Researcher: The target is gluconate 5-dehydrogenase from Pseudomonadota.

Target sequence: MIAEVQEELGPIDVLINNAGLDDRHALEELTPEYWDNCQAINLRHHVFAIQAVLPAMKQRGEGSIINLGSISWMRGRPGMVGYTTAKAAINGLTRTLAQEIGGHGIRVNSLVPGAIRTERQERMWLTPELNQRFLDQQALKFRLEADDVARIALFLGSAESRGCTGQNFVVDAGLTLN

Starting minibinder: MSKFKVSFYARRYKGGFVANIFSNPRVDKLPDSLREKLEKLLLLSFDFPDSDDDDDLVITFSDDDDDEVKIKRR

Predicted complex (target, then binder):
């Protein structure tokens, strides 16, 4: 699939990787098969997406790779050990590849959203009580919108961030401070 | 002939997804219309809809209005 996209797009200058398989999984219910799949979707896929775009970025001498993370591992969310392990590992992936390929002018950063308010949440399960709980925990007392995170992704894909590589950009309104 | 494109690839699973967003060129070289579309693809990835089917989705926007949406079942 990524090879098809590269054929249609030409050389790729910005790659943004995201993944979400965050079903609840208690430790005592884990299977090796679920564990392996969780790592494959939430972590391994990013590695090979980066590998696929890397030759063209090297040839051009520039590129920006942005890995979407999660604050869940910082918070130690119970019932999600496969997910939080994979999301924590994105930090190691980001730092290692930034060192490894930075000499080619390619930057690698993580972008880590906090609790984003979405239209689906509003419609389906966001209660005033849950909303207040987020506000109580955050240092900034407003709900994050997807735009708050997207602007940082655009900044990281721009020459404006030319000095940023190997870094973890947390956009969580201070949620993980507590 | 299009020079600039932004694209969204997603593979959906029951309960999850993988998404990749691509840009040619870097964001500060995109015309405003494509930068806005890139932002919309980012927003889509933050609230990506559930699917009962395993499928792949590809959305491509270009500066010559030769846009493309593909959906393939696996």
């Amino acid at each position: 699939m990524i090879a098809e996209v590269q054929e249609e797009l030409g050389p790729i200058d910005v790659l943004i990787n995201n993944a979400g398989l965050d079903d609840r999984h208690a430790l005592e219910e884990l299977t090796p098969e679920y564990w392996d799949n969780c790592q494959a979707i939430n972590l391994r896929h990013h590695v090979f997406a980066i590998q696929a775009v890397l030759p063209a970025m090297k040839q051009r001498g520039e590129g920006s790779i942005i890995n979407l993370g999660s604050i869940s591992w910082m918070r130690g969310r119970p019932g999600m050990v496969g997910y939080t392990t994979a999301k924590a590992a994105i930090n190691g992936l980001t730092r290692t590849l930034a060192q490894e390929i930075g000499g080619h002018g390619i930057r690698v950063n993580s972008l880590v959203p906090g609790a984003i308010r979405t239209e689906r949440q509003e419609r389906m399960w966001l209660t005033p009580e849950l909303n207040q709980r987020f506000l109580d925990q955050q240092a900034l007392k407003f709900r994050l919108e997807a735009d708050d995170v997207a602007r940082i992704a655009l900044f990281l894909g721009s020459a404006e961030s030319r000095g940023c590589t190997g870094q973890n950009f947390v956009v969580d309104a201070g949620l993980t401070l507590n | 002939m299009s020079k600039f494109k932004v694209s969204f690839y997603a593979r959906r699973y029951k309960g999850g997804f993988v998404a990749n967003i691509f840009s040619n060129p870097r964001v500060d070289k995109l015309p405003d219309s494509l930068r806005e579309k890139l932002e919309k693809l980012l927003l889509l990835s933050f609230d990506f809809p559930d699917s009962d089917d395993d499928d792949d989705l590809v959305i491509t926007f270009s500066d010559d209005d030769d846009d493309e949406v593909k959906i393939k079942r696996r």

Modeller: Every structure and binding effect here is computed, not measured.

Researcher: The first step makes the binder swaps Ser7Arg, Tyr13Ala, Pro31Arg and Leu43Ala. Ser7 touches target Leu9, Tyr13 meets target Ile41, Leu43 covers target Ala146 and Asp147, and Pro31 has no steady partner. Does this improve or spoil binding?

Modeller: It is predicted to spoil it badly. No reliable complex emerges. The alanines may strip away useful packing, but no swap can be singled out.

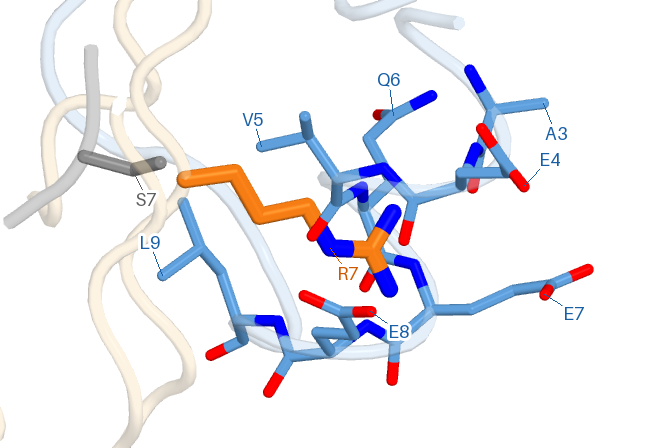
Ser7Arg overlaid on the parent's pose near target Glu8 and Leu9, with the old side chain gray, the new orange and target residues blue. In every panel, a dashed line is a polar contact in that particular model; only those that persist from model to model count as bonds in the text.

Researcher: Take Asp28His and Asp56Glu. Asp28 rests on target Ser158 and Ala159, hydrogen-bonding to the latter's backbone; Asp56 has no lasting contact. Does this variant bind less well than the parent?

Modeller: Yes, far less well in the prediction. His28 only grazes that loop and Glu56 finds no partner, so the lost hydrogen bond is a plausible cause.

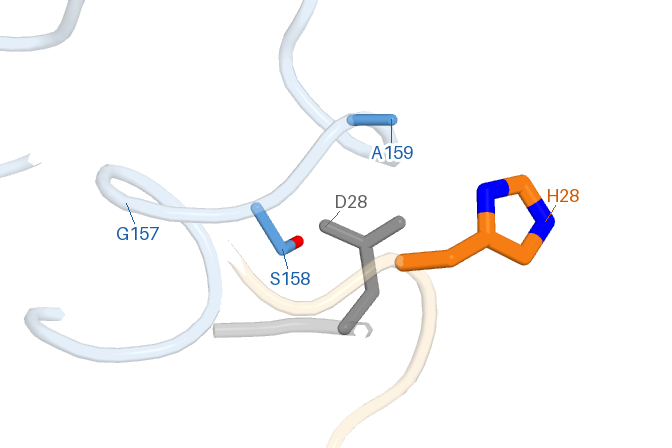
Asp28His beside target Gly157, Ser158 and Ala159.

Researcher: Judge Gly16Arg, Ala19Phe, Phe22Lys and Phe46His. Gly16 skims target Gly20 and Leu21, and Ala19 pairs backbones with target Asn18. Phe22 contacts target Ile2, Val5, Leu9, Ile12 and Leu15; Phe46 contacts target Leu68, Ala146, Val149 and Ala150. Does binding drop?

Modeller: Yes, predicted binding drops steeply, leaving no dependable pose. Putting polar side chains into two hydrophobic patches is probably costly.

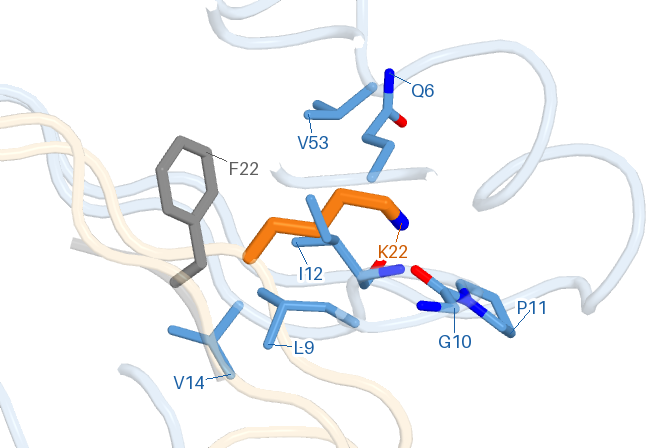
Phe22Lys overlaid on the parent's pose near target Leu9, Ile12 and Val14.

Researcher: Consider Phe17Ile and Ser45Asp. Phe17 lies along target Asn18, Ala19 and Gly20, pairing backbones with Gly20. Ser45's backbone hydrogen-bonds to target Asn18. Do they help or hurt?

Modeller: They hurt predicted binding greatly. Ile17 keeps the backbone bond but loses the packing, while Asp45 loses its bond to target Asn18. Either loss could matter.

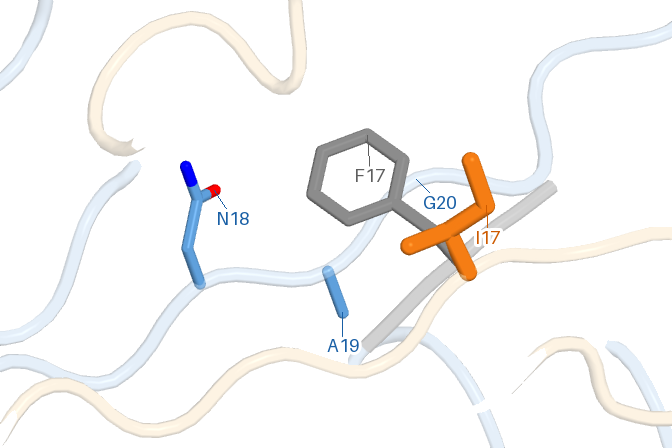
Phe17Ile beside target Asn18, Ala19 and Gly20.

Researcher: Phe17Val and Phe22Lys replace the rings at target Gly20 and the hydrophobic patch around target Ile12. Is binding weaker than the parent's?

Modeller: Yes, it is predicted to be much weaker, with no trustworthy placement. Valine likely covers too little surface, and burying lysine's charge is expensive.

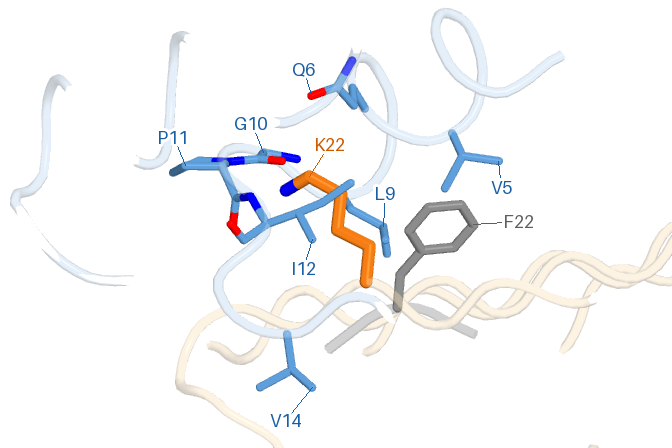
Phe22Lys overlaid on the parent's pose near target Val5, Leu9 and Ile12.

Researcher: Judge Tyr9Met and Pro25Arg. Tyr9 touches target Met1, and Pro25 brushes target Asp13 and Val14. Does binding fall?

Modeller: No, predicted binding climbs, and this becomes the parent. Met9 reaches both target Met1 and Ile2, perhaps because a flexible hydrophobic chain fits better. Arg25 sits near target Arg60, a like charge, but neighbouring binder Asn24 gains a backbone hydrogen bond to that residue. Either swap could be responsible.

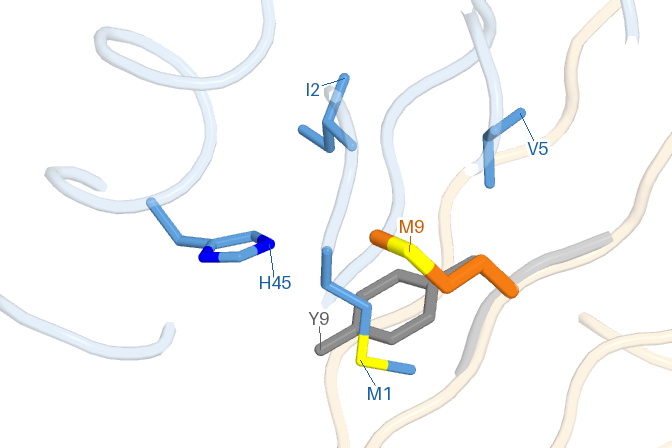
Tyr9Met beside target Met1, Ile2 and Val5.

Researcher: Take Val18Thr and Glu39Arg. Val18 contacts target Ile41 and His45; Glu39 leans on target Leu154. Do they improve or spoil binding?

Modeller: Neither, by the prediction, so the parent stays. Threonine, shaped like valine, keeps both contacts. Arg39 adds a salt bridge to target Asp147, but binder Asp50 loses one to target Arg120, possibly cancelling the gain.

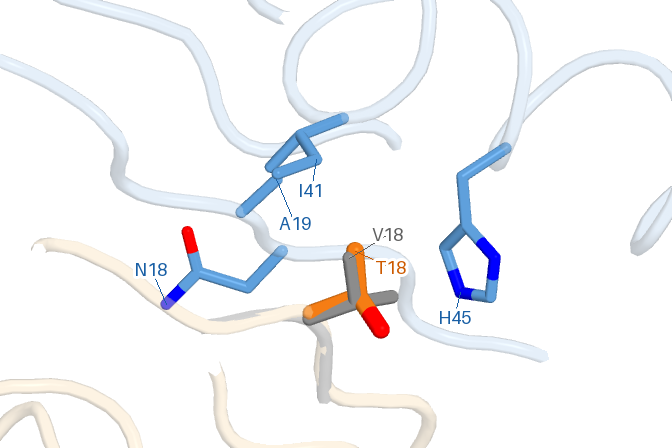
Val18Thr beside target Ile41 and His45.

Researcher: Consider Phe22Leu, Glu39Val, Leu42Gly and Glu68Gln. Phe22 fills its hydrophobic patch, Glu39 meets target Leu154, Leu42 contacts target Ile16, Ala150, Ala153 and Leu154, and Glu68 sits near target Glu8. Does this bind less well?

Modeller: Yes, far less well as modelled. Leu22 keeps only target Ile12 and Leu15, Val39 and Gln68 hardly reach the target, and Gly42 makes no steady contact. I suspect glycine most, since it empties a hydrophobic site and tends to destabilise helices.

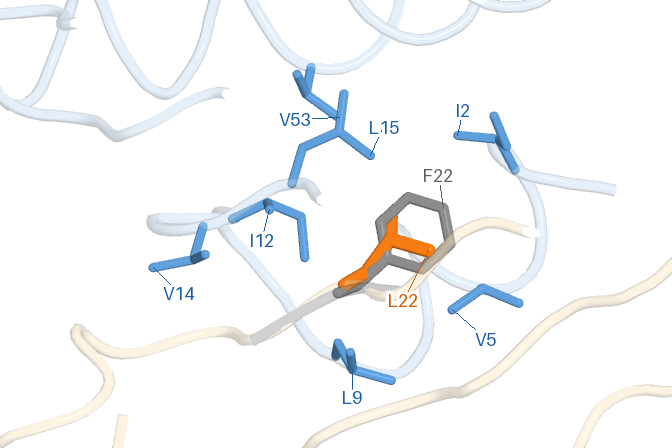
Phe22Leu among target Ile2, Val5, Ile12 and Leu15.

Researcher: Judge Tyr13Thr, Phe17Tyr, Leu43Ala and Ser45Trp. The old residues meet target Ile41, Asn18 through Gly20, Ala146 and Asp147, and Asn18, respectively. Does binding drop?

Modeller: Yes, it drops in the prediction. Thr13 keeps its contact, but Tyr17 slips off target Asn18 and Ala43 largely loses touch. Trp45 lies against target Ile16, Asn18 and Leu68 without the old hydrogen bond. Its bulk may displace binder Phe46, which leaves target Leu68 and Ala150.

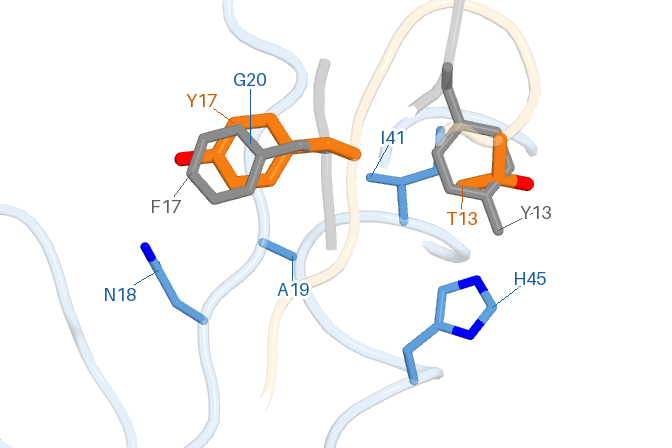
Phe17Tyr and Tyr13Thr near target Ala19, Gly20 and Ile41.

Researcher: Take Val18Thr, Leu42Ile, Phe46Leu and Glu68Thr. Val18 meets target Ile41 and His45, Leu42 and Phe46 cover the patch around target Ala150, and Glu68 is near target Glu8. Do they help or hurt?

Modeller: They help predicted binding, and all four pass into the new parent. Thr18 and Ile42 preserve their contacts, Leu46 keeps target Ala146 and Val149, and binder Ser45 gains a side-chain hydrogen bond to target Asn18. Thr68 removes a like-charge pairing with target Glu8. Less repulsion and an easier helix fit may both contribute.

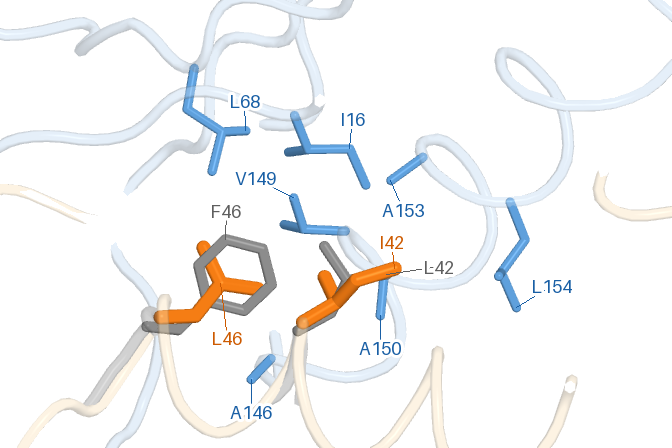
Phe46Leu and Leu42Ile near target Ile16, Val149, Ala150 and Leu154.

Researcher: Consider Ser7Ala and Phe22Val. Ser7 touches target Leu9; Phe22 contacts target Ile2, Val5, Ile12 and Leu15. Is binding weaker than the parent's?

Modeller: No, it is predicted to be about as strong, and the parent stays. Ala7 retains its contact, while Val22 keeps target Ile12 and Leu15. Position 22 apparently can manage with a smaller hydrophobic side chain.

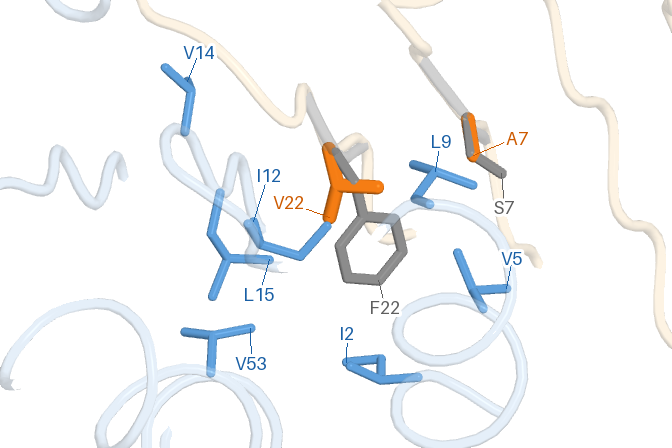
Phe22Val and Ser7Ala near target Leu9, Ile12 and Leu15.

Researcher: Judge Asn24Lys, Arg26Val, Asp28Asn and Ser45Tyr. Asn24 hydrogen-bonds to target Leu9 and Arg60, Arg26 forms a salt bridge with target Glu62, and Asp28 and Ser45 bond to target Ala159 and Asn18, respectively. Does binding fall?

Modeller: Yes, predicted binding falls sharply, with no credible pose. Disturbing several polar anchors together probably explains it.

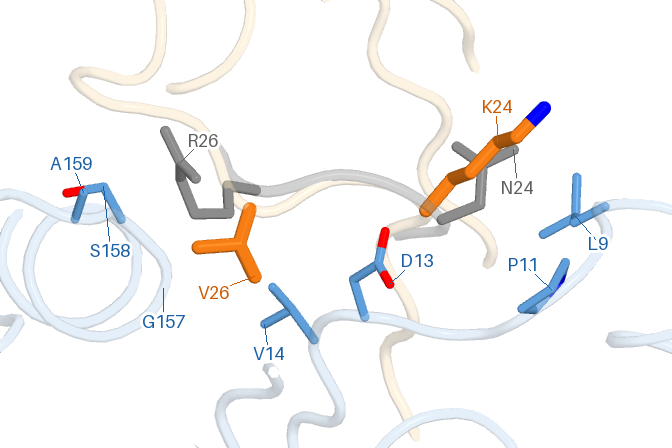
Arg26Val and Asn24Lys near target Leu9, Asp13 and Ala159.

Researcher: Take Lys5Trp, Phe17Met, Ser23Gln and Asp28Met. Lys5 hydrogen-bonds to target Glu8's backbone, Ser23 pairs backbones with target Asp13 and Val14, and Phe17 and Asp28 hold target Gly20 and Ala159, respectively. Do they improve or spoil binding?

Modeller: They spoil it severely in the prediction. The binder has no reliable placement, so the cause is unclear, though tryptophan and methionine cannot be expected to reproduce the bonds of Lys5 and Asp28.

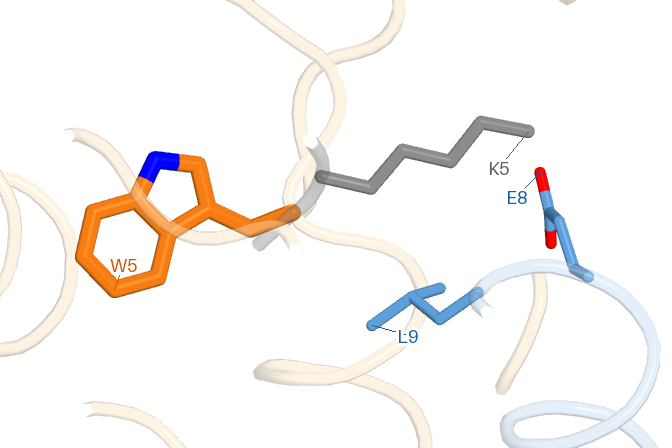
Lys5Trp overlaid on the parent's pose beside target Glu8 and Leu9.

Researcher: Consider Ile21Tyr and Ser45Tyr. Ile21 rests on target Ile16 and pairs with its backbone; Ser45 bonds to target Asn18 through backbone and side chain. Does this bind less well?

Modeller: Yes, less well as modelled. Tyr21 keeps its contacts, but Tyr45 retains only the backbone bond, and binder Ile42 loses target Ala153 and Leu154. The rings may be prying the helix away.

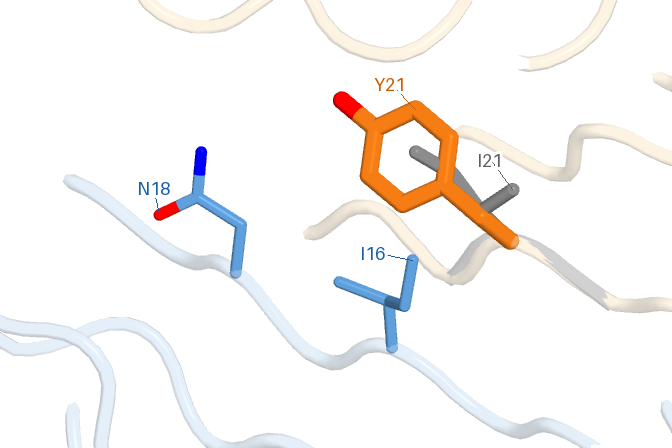
Ile21Tyr beside target Ile16 and Asn18.

Researcher: Judge Phe17Trp, Asn20Ser, Ile21Val and Phe22Val. Asn20 hydrogen-bonds to target Asn17 and His45; the others lie on target Asn18 through Gly20, Ile16, and the Ile12 patch, respectively. Does binding drop?

Modeller: No, predicted binding holds steady, and the parent stays. Trp17, Ser20 and Val21 reproduce the old contacts, and Val22 again keeps target Ile12 and Leu15. Preserving each position's chemistry seems sufficient here.

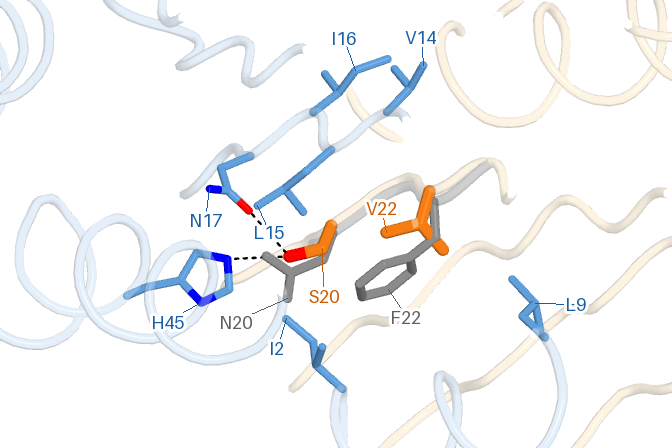
Phe22Val and Asn20Ser near target Leu15, Asn17 and His45.

Researcher: Take Phe17Trp, Phe22Leu, Asn24Glu and Arg26Ile. The phenylalanines cover target Gly20 and the Ile12 patch, Asn24 bonds to target Leu9 and Arg60, and Arg26 to target Asp13 and Glu62. Do they help or hurt?

Modeller: They hurt predicted binding greatly. Trp17 keeps its contacts and Leu22 keeps those valine did. Glu24 loses its hydrogen bonds, and Ile26 trades its polar links for contact with target Val14, Gly157 and Ser158. Since Trp17 and a smaller residue 22 are tolerated elsewhere, the loop swaps are the likelier cause.

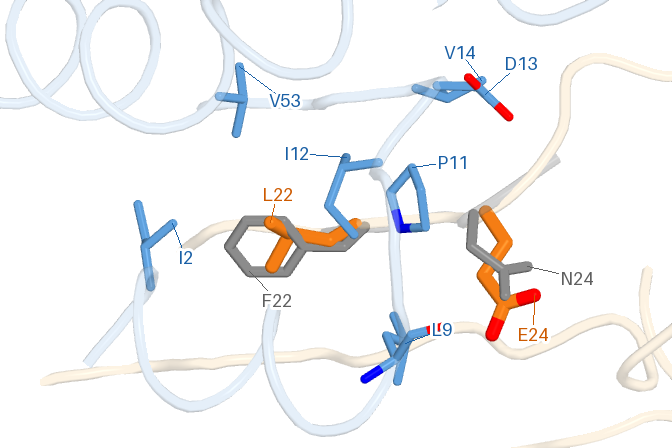
Phe22Leu and Asn24Glu near target Leu9, Pro11 and Ile12.

Researcher: Which design is best overall, and what does this target want?

Modeller: The predictions favor the design carrying Tyr9Met, Val18Thr, Pro25Arg, Leu42Ile, Phe46Leu and Glu68Thr: MSKFKVSFMARRYKGGFTANIFSNRRVDKLPDSLREKLEKLILLSLDFPDSDDDDDLVITFSDDDDDTVKIKRR

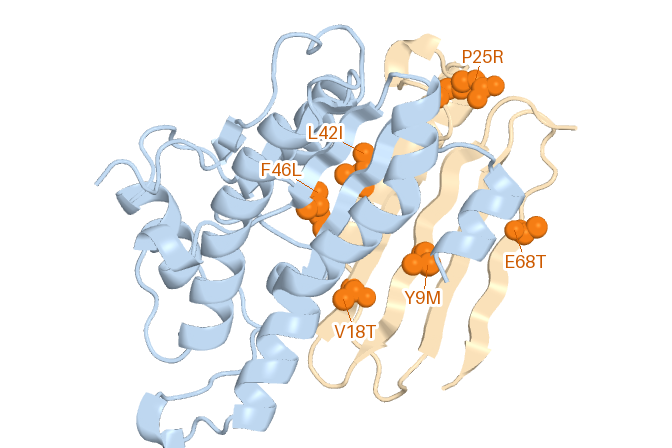
The final complex, with the target pale blue, the binder pale orange and changed side chains as orange spheres.

They favor a binder strand, residues 17 to 23, pairing backbones with target Asp13 through Gly20. It suits phenylalanine or tryptophan at 17, a small hydrogen-bonding residue at 20, and hydrophobic residues at 21 and 22. On the binder helix, they favor aliphatic side chains at 42, 43 and 46 against target Ala146 through Leu154, with serine at 45 for target Asn18. The binder loop fares best keeping Asn24, Arg26 and Asp28. Met9 and an uncharged residue 68 accompany predicted gains, though neither is tested alone.

With the same caution about grouped swaps, the predictions argue against lysine at 22, non-aromatic residues at 17, stripping the side chain at 42 or 43, bulk or charge at 45, and giving up the loop's polar bonds.